# Editing a nanobody against a DJ-1/PfpI protein

The target is a DJ-1/PfpI domain-containing protein from Desulfobacterales.

Target sequence: MTINTGIFIYNEVEVLDFAGPFEVFTTASRVKSRQTKNTQPFFNVFTIGEKKEVIRARGGLSIIPEYGVNGHPAIDLLIIPGGVVTAAGISAGIDMSLYLVSRLADSKLALDTARQMEYNWKQNP

Starting nanobody, numbered sequentially along its chain: EVQLVESGGGLVQAGESLRLSCAASGSLSDYLVVGWYRQPPGKQREGVAAIIFDDYIDYAESVKGRFAISKANAKNTVYLQMNSLRPEDTAVYYCKVSFLGTSYWGQGTQVTVSS

Structure prediction before any mutation:
């Protein structure tokens, strides 16, 4: 089972609000693939913007979303940075993203992912 | 597939409290997101509060400190305790459950807060 994980990005988004979940889910997929020898990623992670055009994150970092709102893969998990629950998706920092890995895959993968990232995971939200 | 039925709405005066309930026809512990959403008159539906699995709780900034979401898995019910209500909280309130691209909505319950 592959979980299509879209991360919406927009002008003035905080860098860690999208890069955190991006790093967690892509790292979890790499670790899982290595452990299971399965080349199909557990999380298929991609970025989505309003259009496939450059956006400027807070602080001036330029990023090109992989997709616009049209043409992206079907989405199973949508991350919308900003720290607010929405009708369309959720927000998740690094700790929350690792929690999601633990519940959608398993606790061992979440711990191995945090170790690979050299991140001190706070498991109590 | 699950059916969701909201109850507990009504007309109240500003400053009063209401408790909404959402009864599910099946287990709530199977869902990634269990939450409350509202549609104010003439506006788009917006998020109010959500529980992610069983641990993370998120609130809209406008309701933090006044509203509390909770879930009773044994009763297949999610609650929204709404304190210090304001006229701006007037809306139809919906519960929603979702897992990986699949979601189910309740029919909604009206909350009207008069000044």

All structures and effects on binding are computed predictions, not measurements.

## CDR2 and the surface around target Y99

Trial 1. Binder F53 rests against target Y99, L100, R103 and L104, while binder D55 hydrogen-bonds to Y99. What does F53W+D55L do?

Prediction: The pair is strongly deleterious, leaving no reliable bound pose. Tryptophan may be too large for this helical surface, and leucine cannot make aspartate's side-chain hydrogen bond.

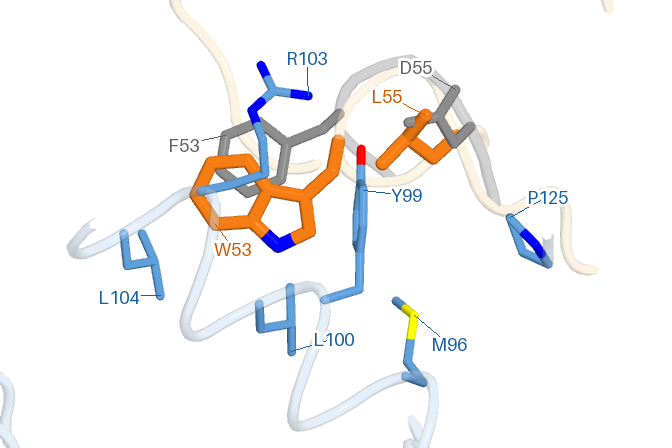
F53W+D55L laid onto the starting pose, with old side chains gray, new ones orange and target residues, including Y99, L100 and R103, blue. Dashes in these pictures mark polar contacts in a single prediction; only those that persist from model to model count as bonds in the text.

Trial 2. Binder D55 bonds to target Y99, and binder Y56 lies against target M96, Y99 and P125. How does D55T+Y56E fare?

Prediction: It is very harmful, and the nanobody cannot be placed with confidence. Replacing an aromatic ring with a charge probably sacrifices nonpolar packing.

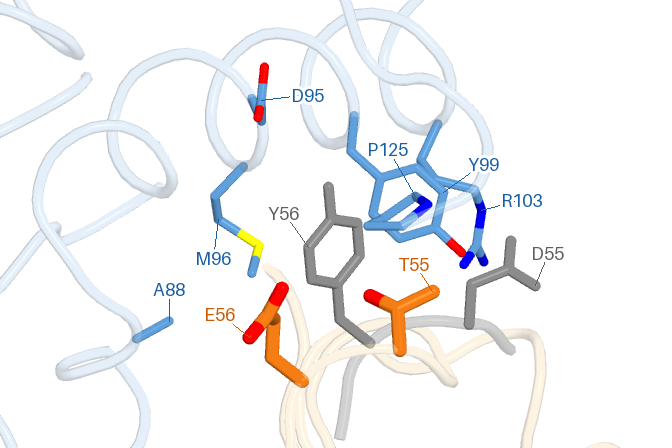
D55T+Y56E beside target M96, Y99 and P125.

Trial 3. Binder D55 bonds to target Y99, and binder D58 to the backbone of target V85. What follows from D55G+D58Q?

Prediction: The effect is strongly beneficial, and this design becomes the parent for further edits. Q58 hydrogen-bonds to both backbone and side chain of target S91. The backbones of binder D54 and G55 bond to target Y99, although D54 loses its salt bridge to target R103. Glutamine's reach and glycine's flexibility may both contribute.

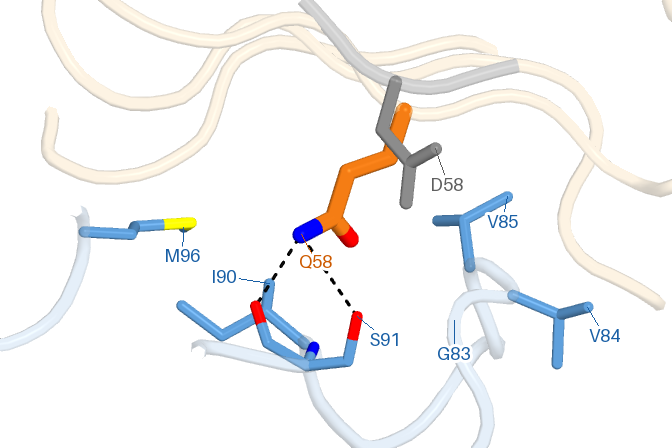
D58Q among target V84, V85 and S91.

## The target's helical face and the region around D76

Trial 4. Binder L32 sits in CDR1, F53 covers the target helix, and G101 grazes target I75 and D76. What about L32F+F53D+G101V?

Prediction: Together they are highly deleterious, with no dependable pose. A carboxylate facing the target's leucines is a plausible cause, though added bulk at the other positions could matter.

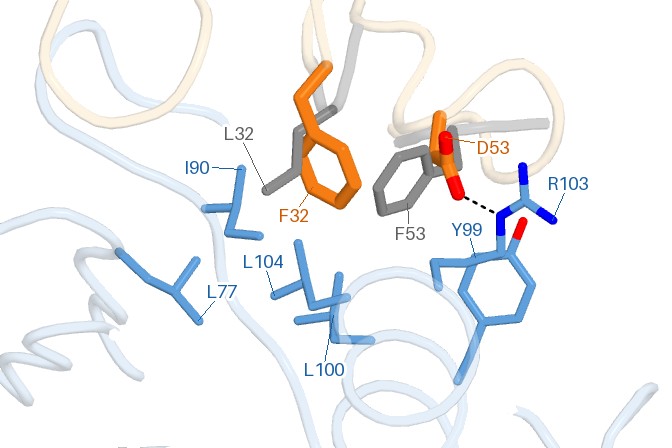
L32F+F53D near target L77, L100 and L104.

Trial 5. Binder I52 contacts target I90 and M96, and binder Q58 bonds to target S91. How does I52Y+Q58L compare?

Prediction: The harm is large, and the binding arrangement becomes uncertain. Tyrosine may crowd the isoleucine site, while leucine lacks glutamine's hydrogen-bonding amide.

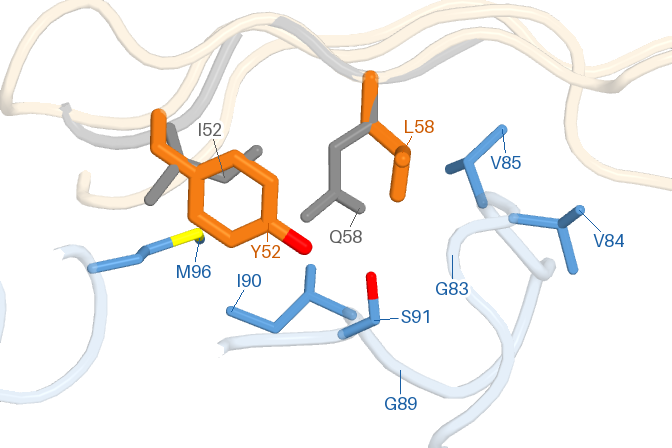
I52Y+Q58L laid onto the parent's pose, with target I90, S91 and M96.

Trial 6. Binder I52 meets target I90 and M96, binder G55 bonds to target Y99, and binder L100 touches target I3 and D76. What does I52Q+G55K+L100N bring?

Prediction: This combination is severely harmful and yields no convincing complex. Making two hydrophobic contacts polar probably weakens packing.

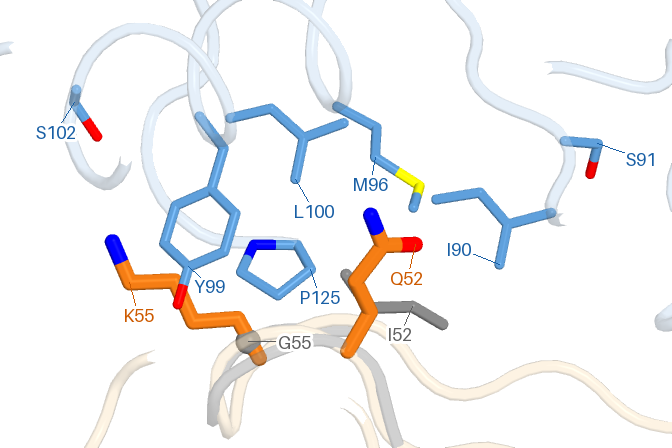
I52Q+G55K overlaid on the parent's pose near target I90, M96 and Y99.

Trial 7. Binder Y59 skims target G83 to V85, binder L100 touches target I3 and D76, and binder G101 grazes target I75 and D76. What happens with Y59F+L100F+G101R?

Prediction: The set is beneficial and is carried forward. F100 spans target M1, I3, D76 and L104, while R101 lies against target A74 and forms a salt bridge with D76. F59 remains peripheral, and binder L32 and F99 lose their packing against target L104. The broader ring and new charge pair probably outweigh those losses.

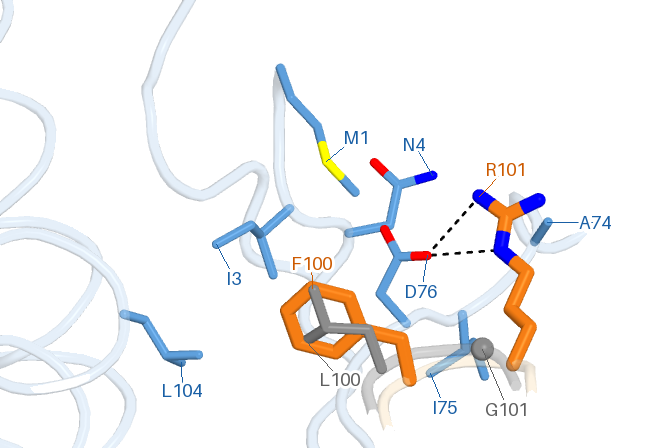
L100F+G101R with target M1, I3, A74, D76 and L104.

## Target S91 and the neighboring helix

Trial 8. Binder I52 touches target I90 and M96, binder F53 covers the helix, and binder Q58 meets target V84 and S91. What is the effect of I52Y+F53D+Q58K?

Prediction: It is strongly deleterious, and no trustworthy pose emerges. Crowding, a buried charge and lost hydrogen bonds are all possible causes.

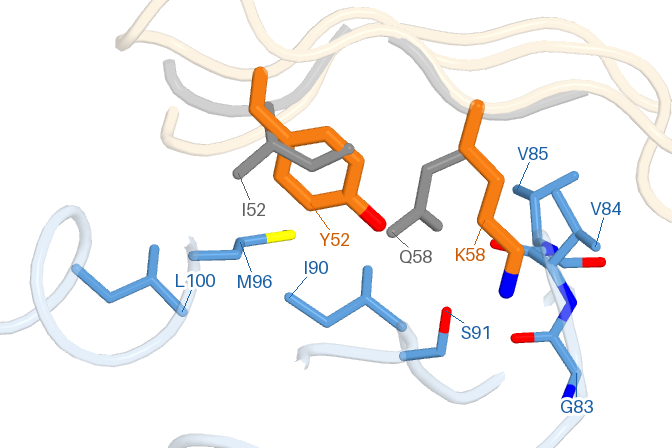
I52Y+Q58K laid onto the parent's pose beside target V84, I90 and S91.

Trial 9. In this parent, binder D54 bonds to target Y99 and again pairs with R103, while binder I52 and Q58 contact the target's I90 and S91. How does I52Y+D54Y+Q58I fare?

Prediction: These edits are very harmful, leaving the docking unresolved. Two added rings may fit poorly, and isoleucine cannot replace the amide's bonds to target S91.

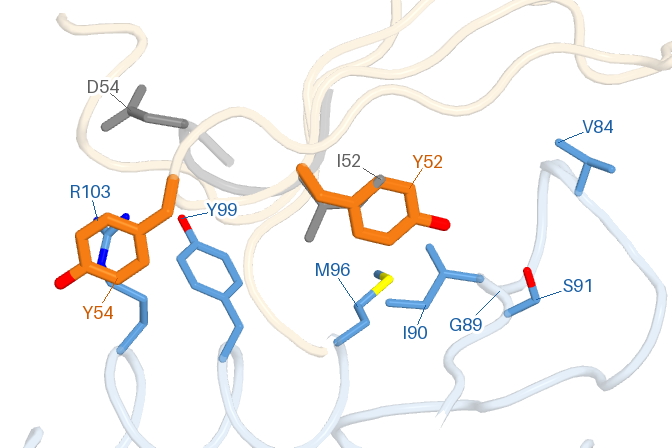
I52Y+D54Y overlaid on the parent's pose with target I90, M96, Y99 and R103.

Trial 10. Binder Q58 bonds to target S91, whereas binder F99 only brushes target L104. What does Q58L+F99E do?

Prediction: The result is highly deleterious, without a credible pose. Losing the S91 bonds is a likely cost, but glutamate near a leucine may also be unfavorable.

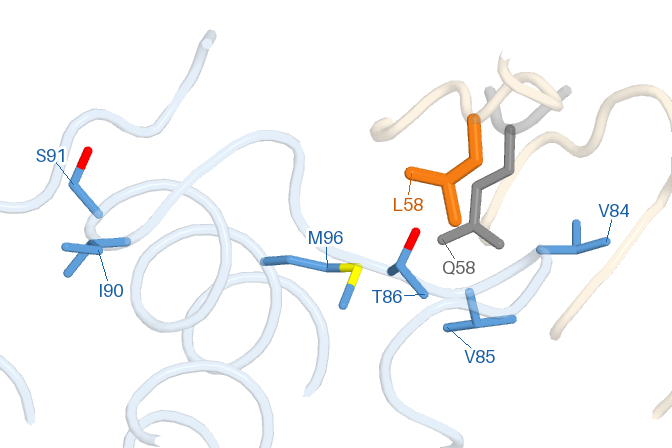
Q58L near target V84, V85 and S91.

Trial 11. Binder F53 lies on the target helix, and binder Q58 reaches target V84 and S91. What comes of F53L+Q58A?

Prediction: Shrinking both is severely harmful, and the nanobody has no clear placement. The smaller side chains presumably give up packing and hydrogen bonding together.

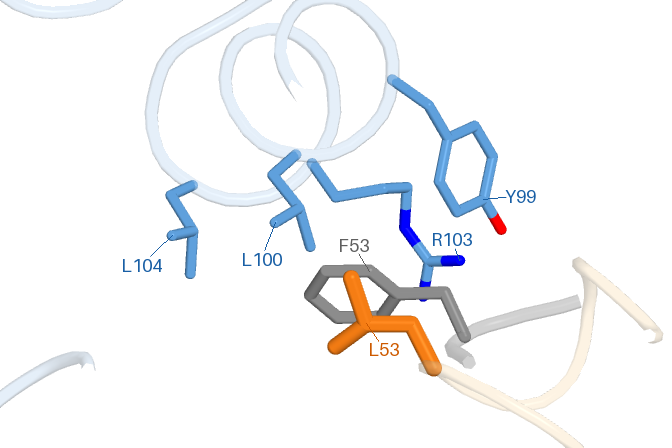
F53L facing target Y99, L100, R103 and L104.

## Contacts across CDR3 and CDR2

Trial 12. Binder F100 contacts target M1, I3, D76 and L104, and binder R101 pairs with D76. How does F100Y+R101K compare?

Prediction: Although chemically conservative, the pair is strongly deleterious and gives no reliable complex. The added hydroxyl may be hard to bury, or lysine may not reproduce arginine's geometry.

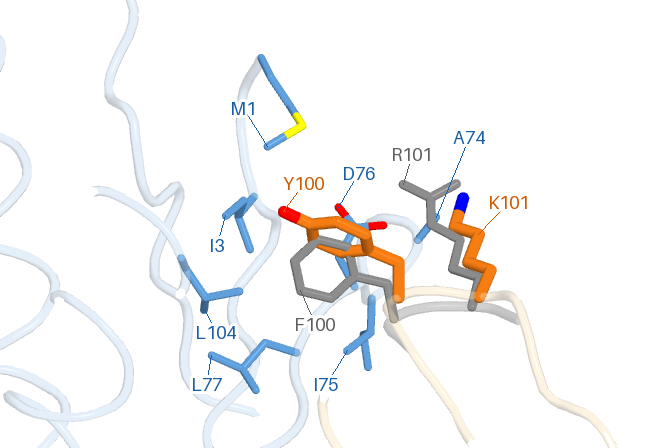
F100Y+R101K beside target M1, I3 and D76.

Trial 13. Binder Q58 engages target V84 and S91, and binder F99 grazes target L104. What about Q58Y+F99Y?

Prediction: The two tyrosines are very harmful, leaving the pose in doubt. A rigid ring at binder position 58 probably cannot mimic glutamine's bonds, though the second edit may contribute.

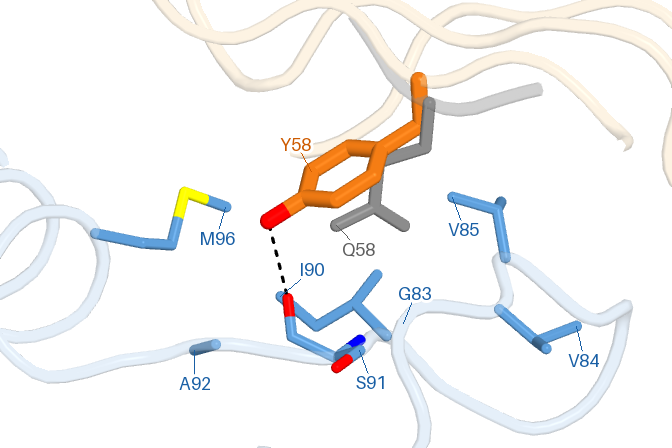
Q58Y among target V84, V85, I90 and S91.

Trial 14. Binder I52 sits against target I90 and M96, and binder R101 against target A74 and D76. What follows from I52V+R101I?

Prediction: The effect is highly deleterious, with no dependable binding arrangement. Isoleucine cannot form the salt bridge, and valine may underfill its site.

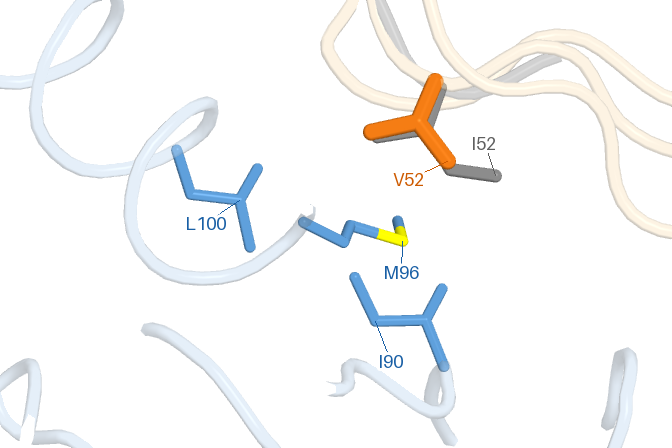
I52V with target I90, M96 and L100.

Trial 15. Binder A50 skims target V85, binder D54 engages target Y99 and R103, and binder F100 covers the patch around target I3. What does A50P+D54A+F100L do?

Prediction: It is severely harmful, and no convincing pose is found. Proline could distort the backbone, while the other edits remove a charge and a ring.

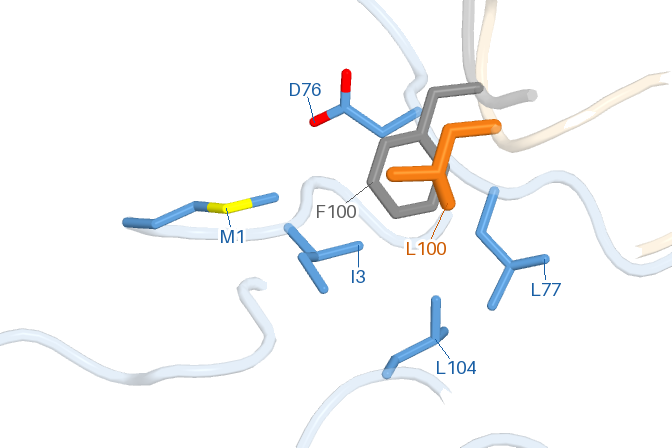
F100L near target M1, I3, D76 and L104.

Trial 16. Binder F53 and F100 both reach target L104, and F100 also touches target M1. How does F53L+F100L fare?

Prediction: The pair is strongly deleterious, though a pose is still modelled. Binder L53 loses target L104, and binder L100 loses target M1. Hydrogen bonds from binder D54 and G55 to target Y99, and from binder Y56 to target M96, also vanish. New contacts with target V85 and L100 do not compensate, suggesting that one or both rings help seat CDR2.

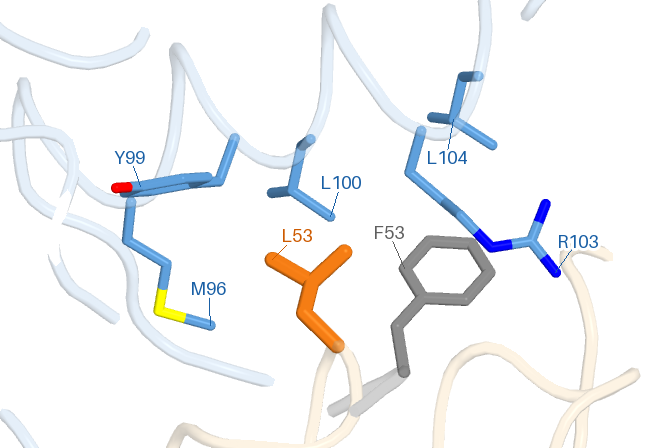
F53L beside target Y99, L100, R103 and L104.

## The CDR2 turn beside target Y99 and P125

Trial 17. The backbones of binder D54 and G55 bond to target Y99, and D54 forms a salt bridge with target R103. What happens with D54E+G55D?

Prediction: The pair is helpful and enters the parent. Both backbone bonds persist, and the restored D55 adds a side-chain bond to target Y99 and packing against Y99 and P125. Binder F99 regains its packing with target L104. These gains apparently outweigh losing the salt bridge and binder Y56's bond to the target M96 backbone.

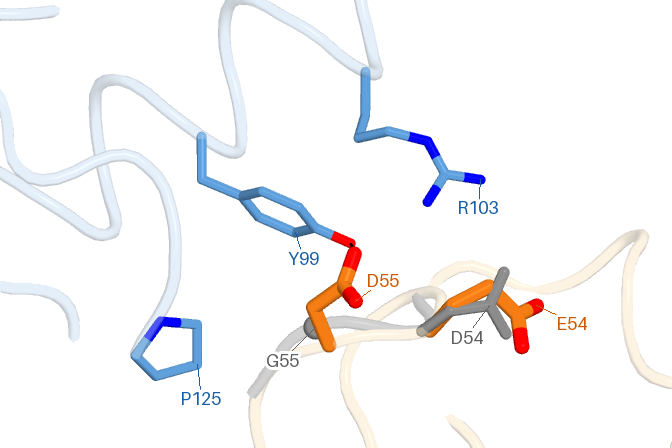
D54E+G55D with target Y99, R103 and P125.

Trial 18. Binder Y56 lies against target M96, Y99 and P125. Binder L32 grazes target L77 and L104, and binder F59 skims target G83 to V85. What does L32I+Y56L+F59Y bring?

Prediction: The set is very harmful, with no trustworthy pose. Losing the Y56 ring seems the likeliest cause, since the other two positions make little contact.

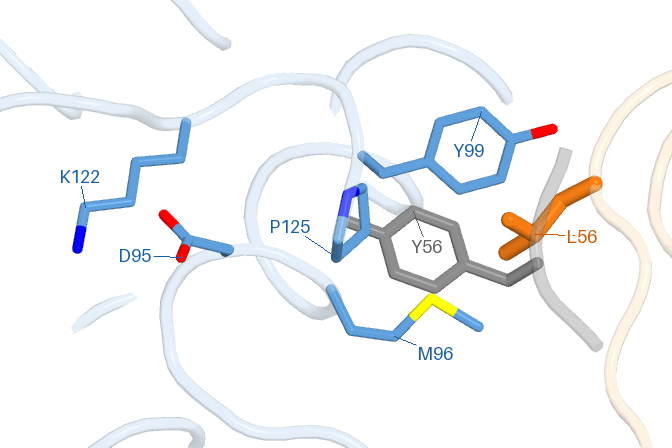
Y56L near target M96, Y99 and P125.

## What this target wants from a binder

The best design comes from trial 17 and is predicted to be far better than the start. It carries D54E+D58Q+Y59F+L100F+G101R, with position 55 back at aspartate.

Final sequence: EVQLVESGGGLVQAGESLRLSCAASGSLSDYLVVGWYRQPPGKQREGVAAIIFEDYIQFAESVKGRFAISKANAKNTVYLQMNSLRPEDTAVYYCKVSFFRTSYWGQGTQVTVSS

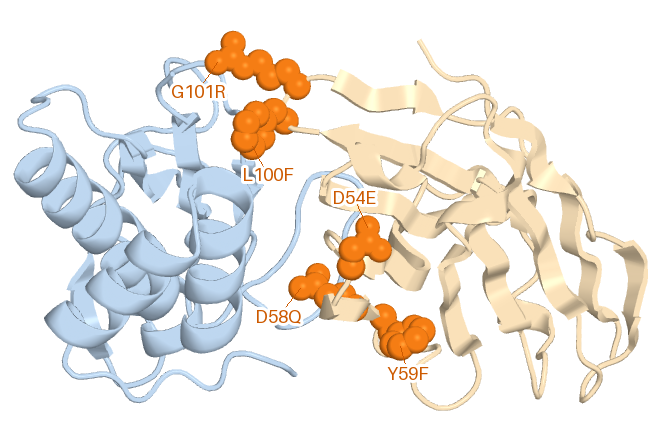
The final complex, with the target pale blue, the binder pale orange and side chains that differ from the start as orange spheres.

Every trial combines edits, so preferences at single positions are inferences. In CDR2, the predictions favor isoleucine at 52 against target I90 and M96, phenylalanine at 53 on the helix from Y99 to L104, and tyrosine at 56 against target M96, Y99 and P125. They also favor glutamine at 58, whose amide bonds to target S91. Binder positions 54 and 55 allow some variation while their backbones bond to target Y99, and the salt bridge to target R103 appears dispensable.

In CDR3, the predictions favor phenylalanine at 100 for the nonpolar patch of target M1, I3 and L104, and arginine at 101 opposite target D76. They argue against resizing the main hydrophobic side chains, making them more polar, or replacing binder Q58 or R101. Even swaps between similar residues can carry a large predicted cost.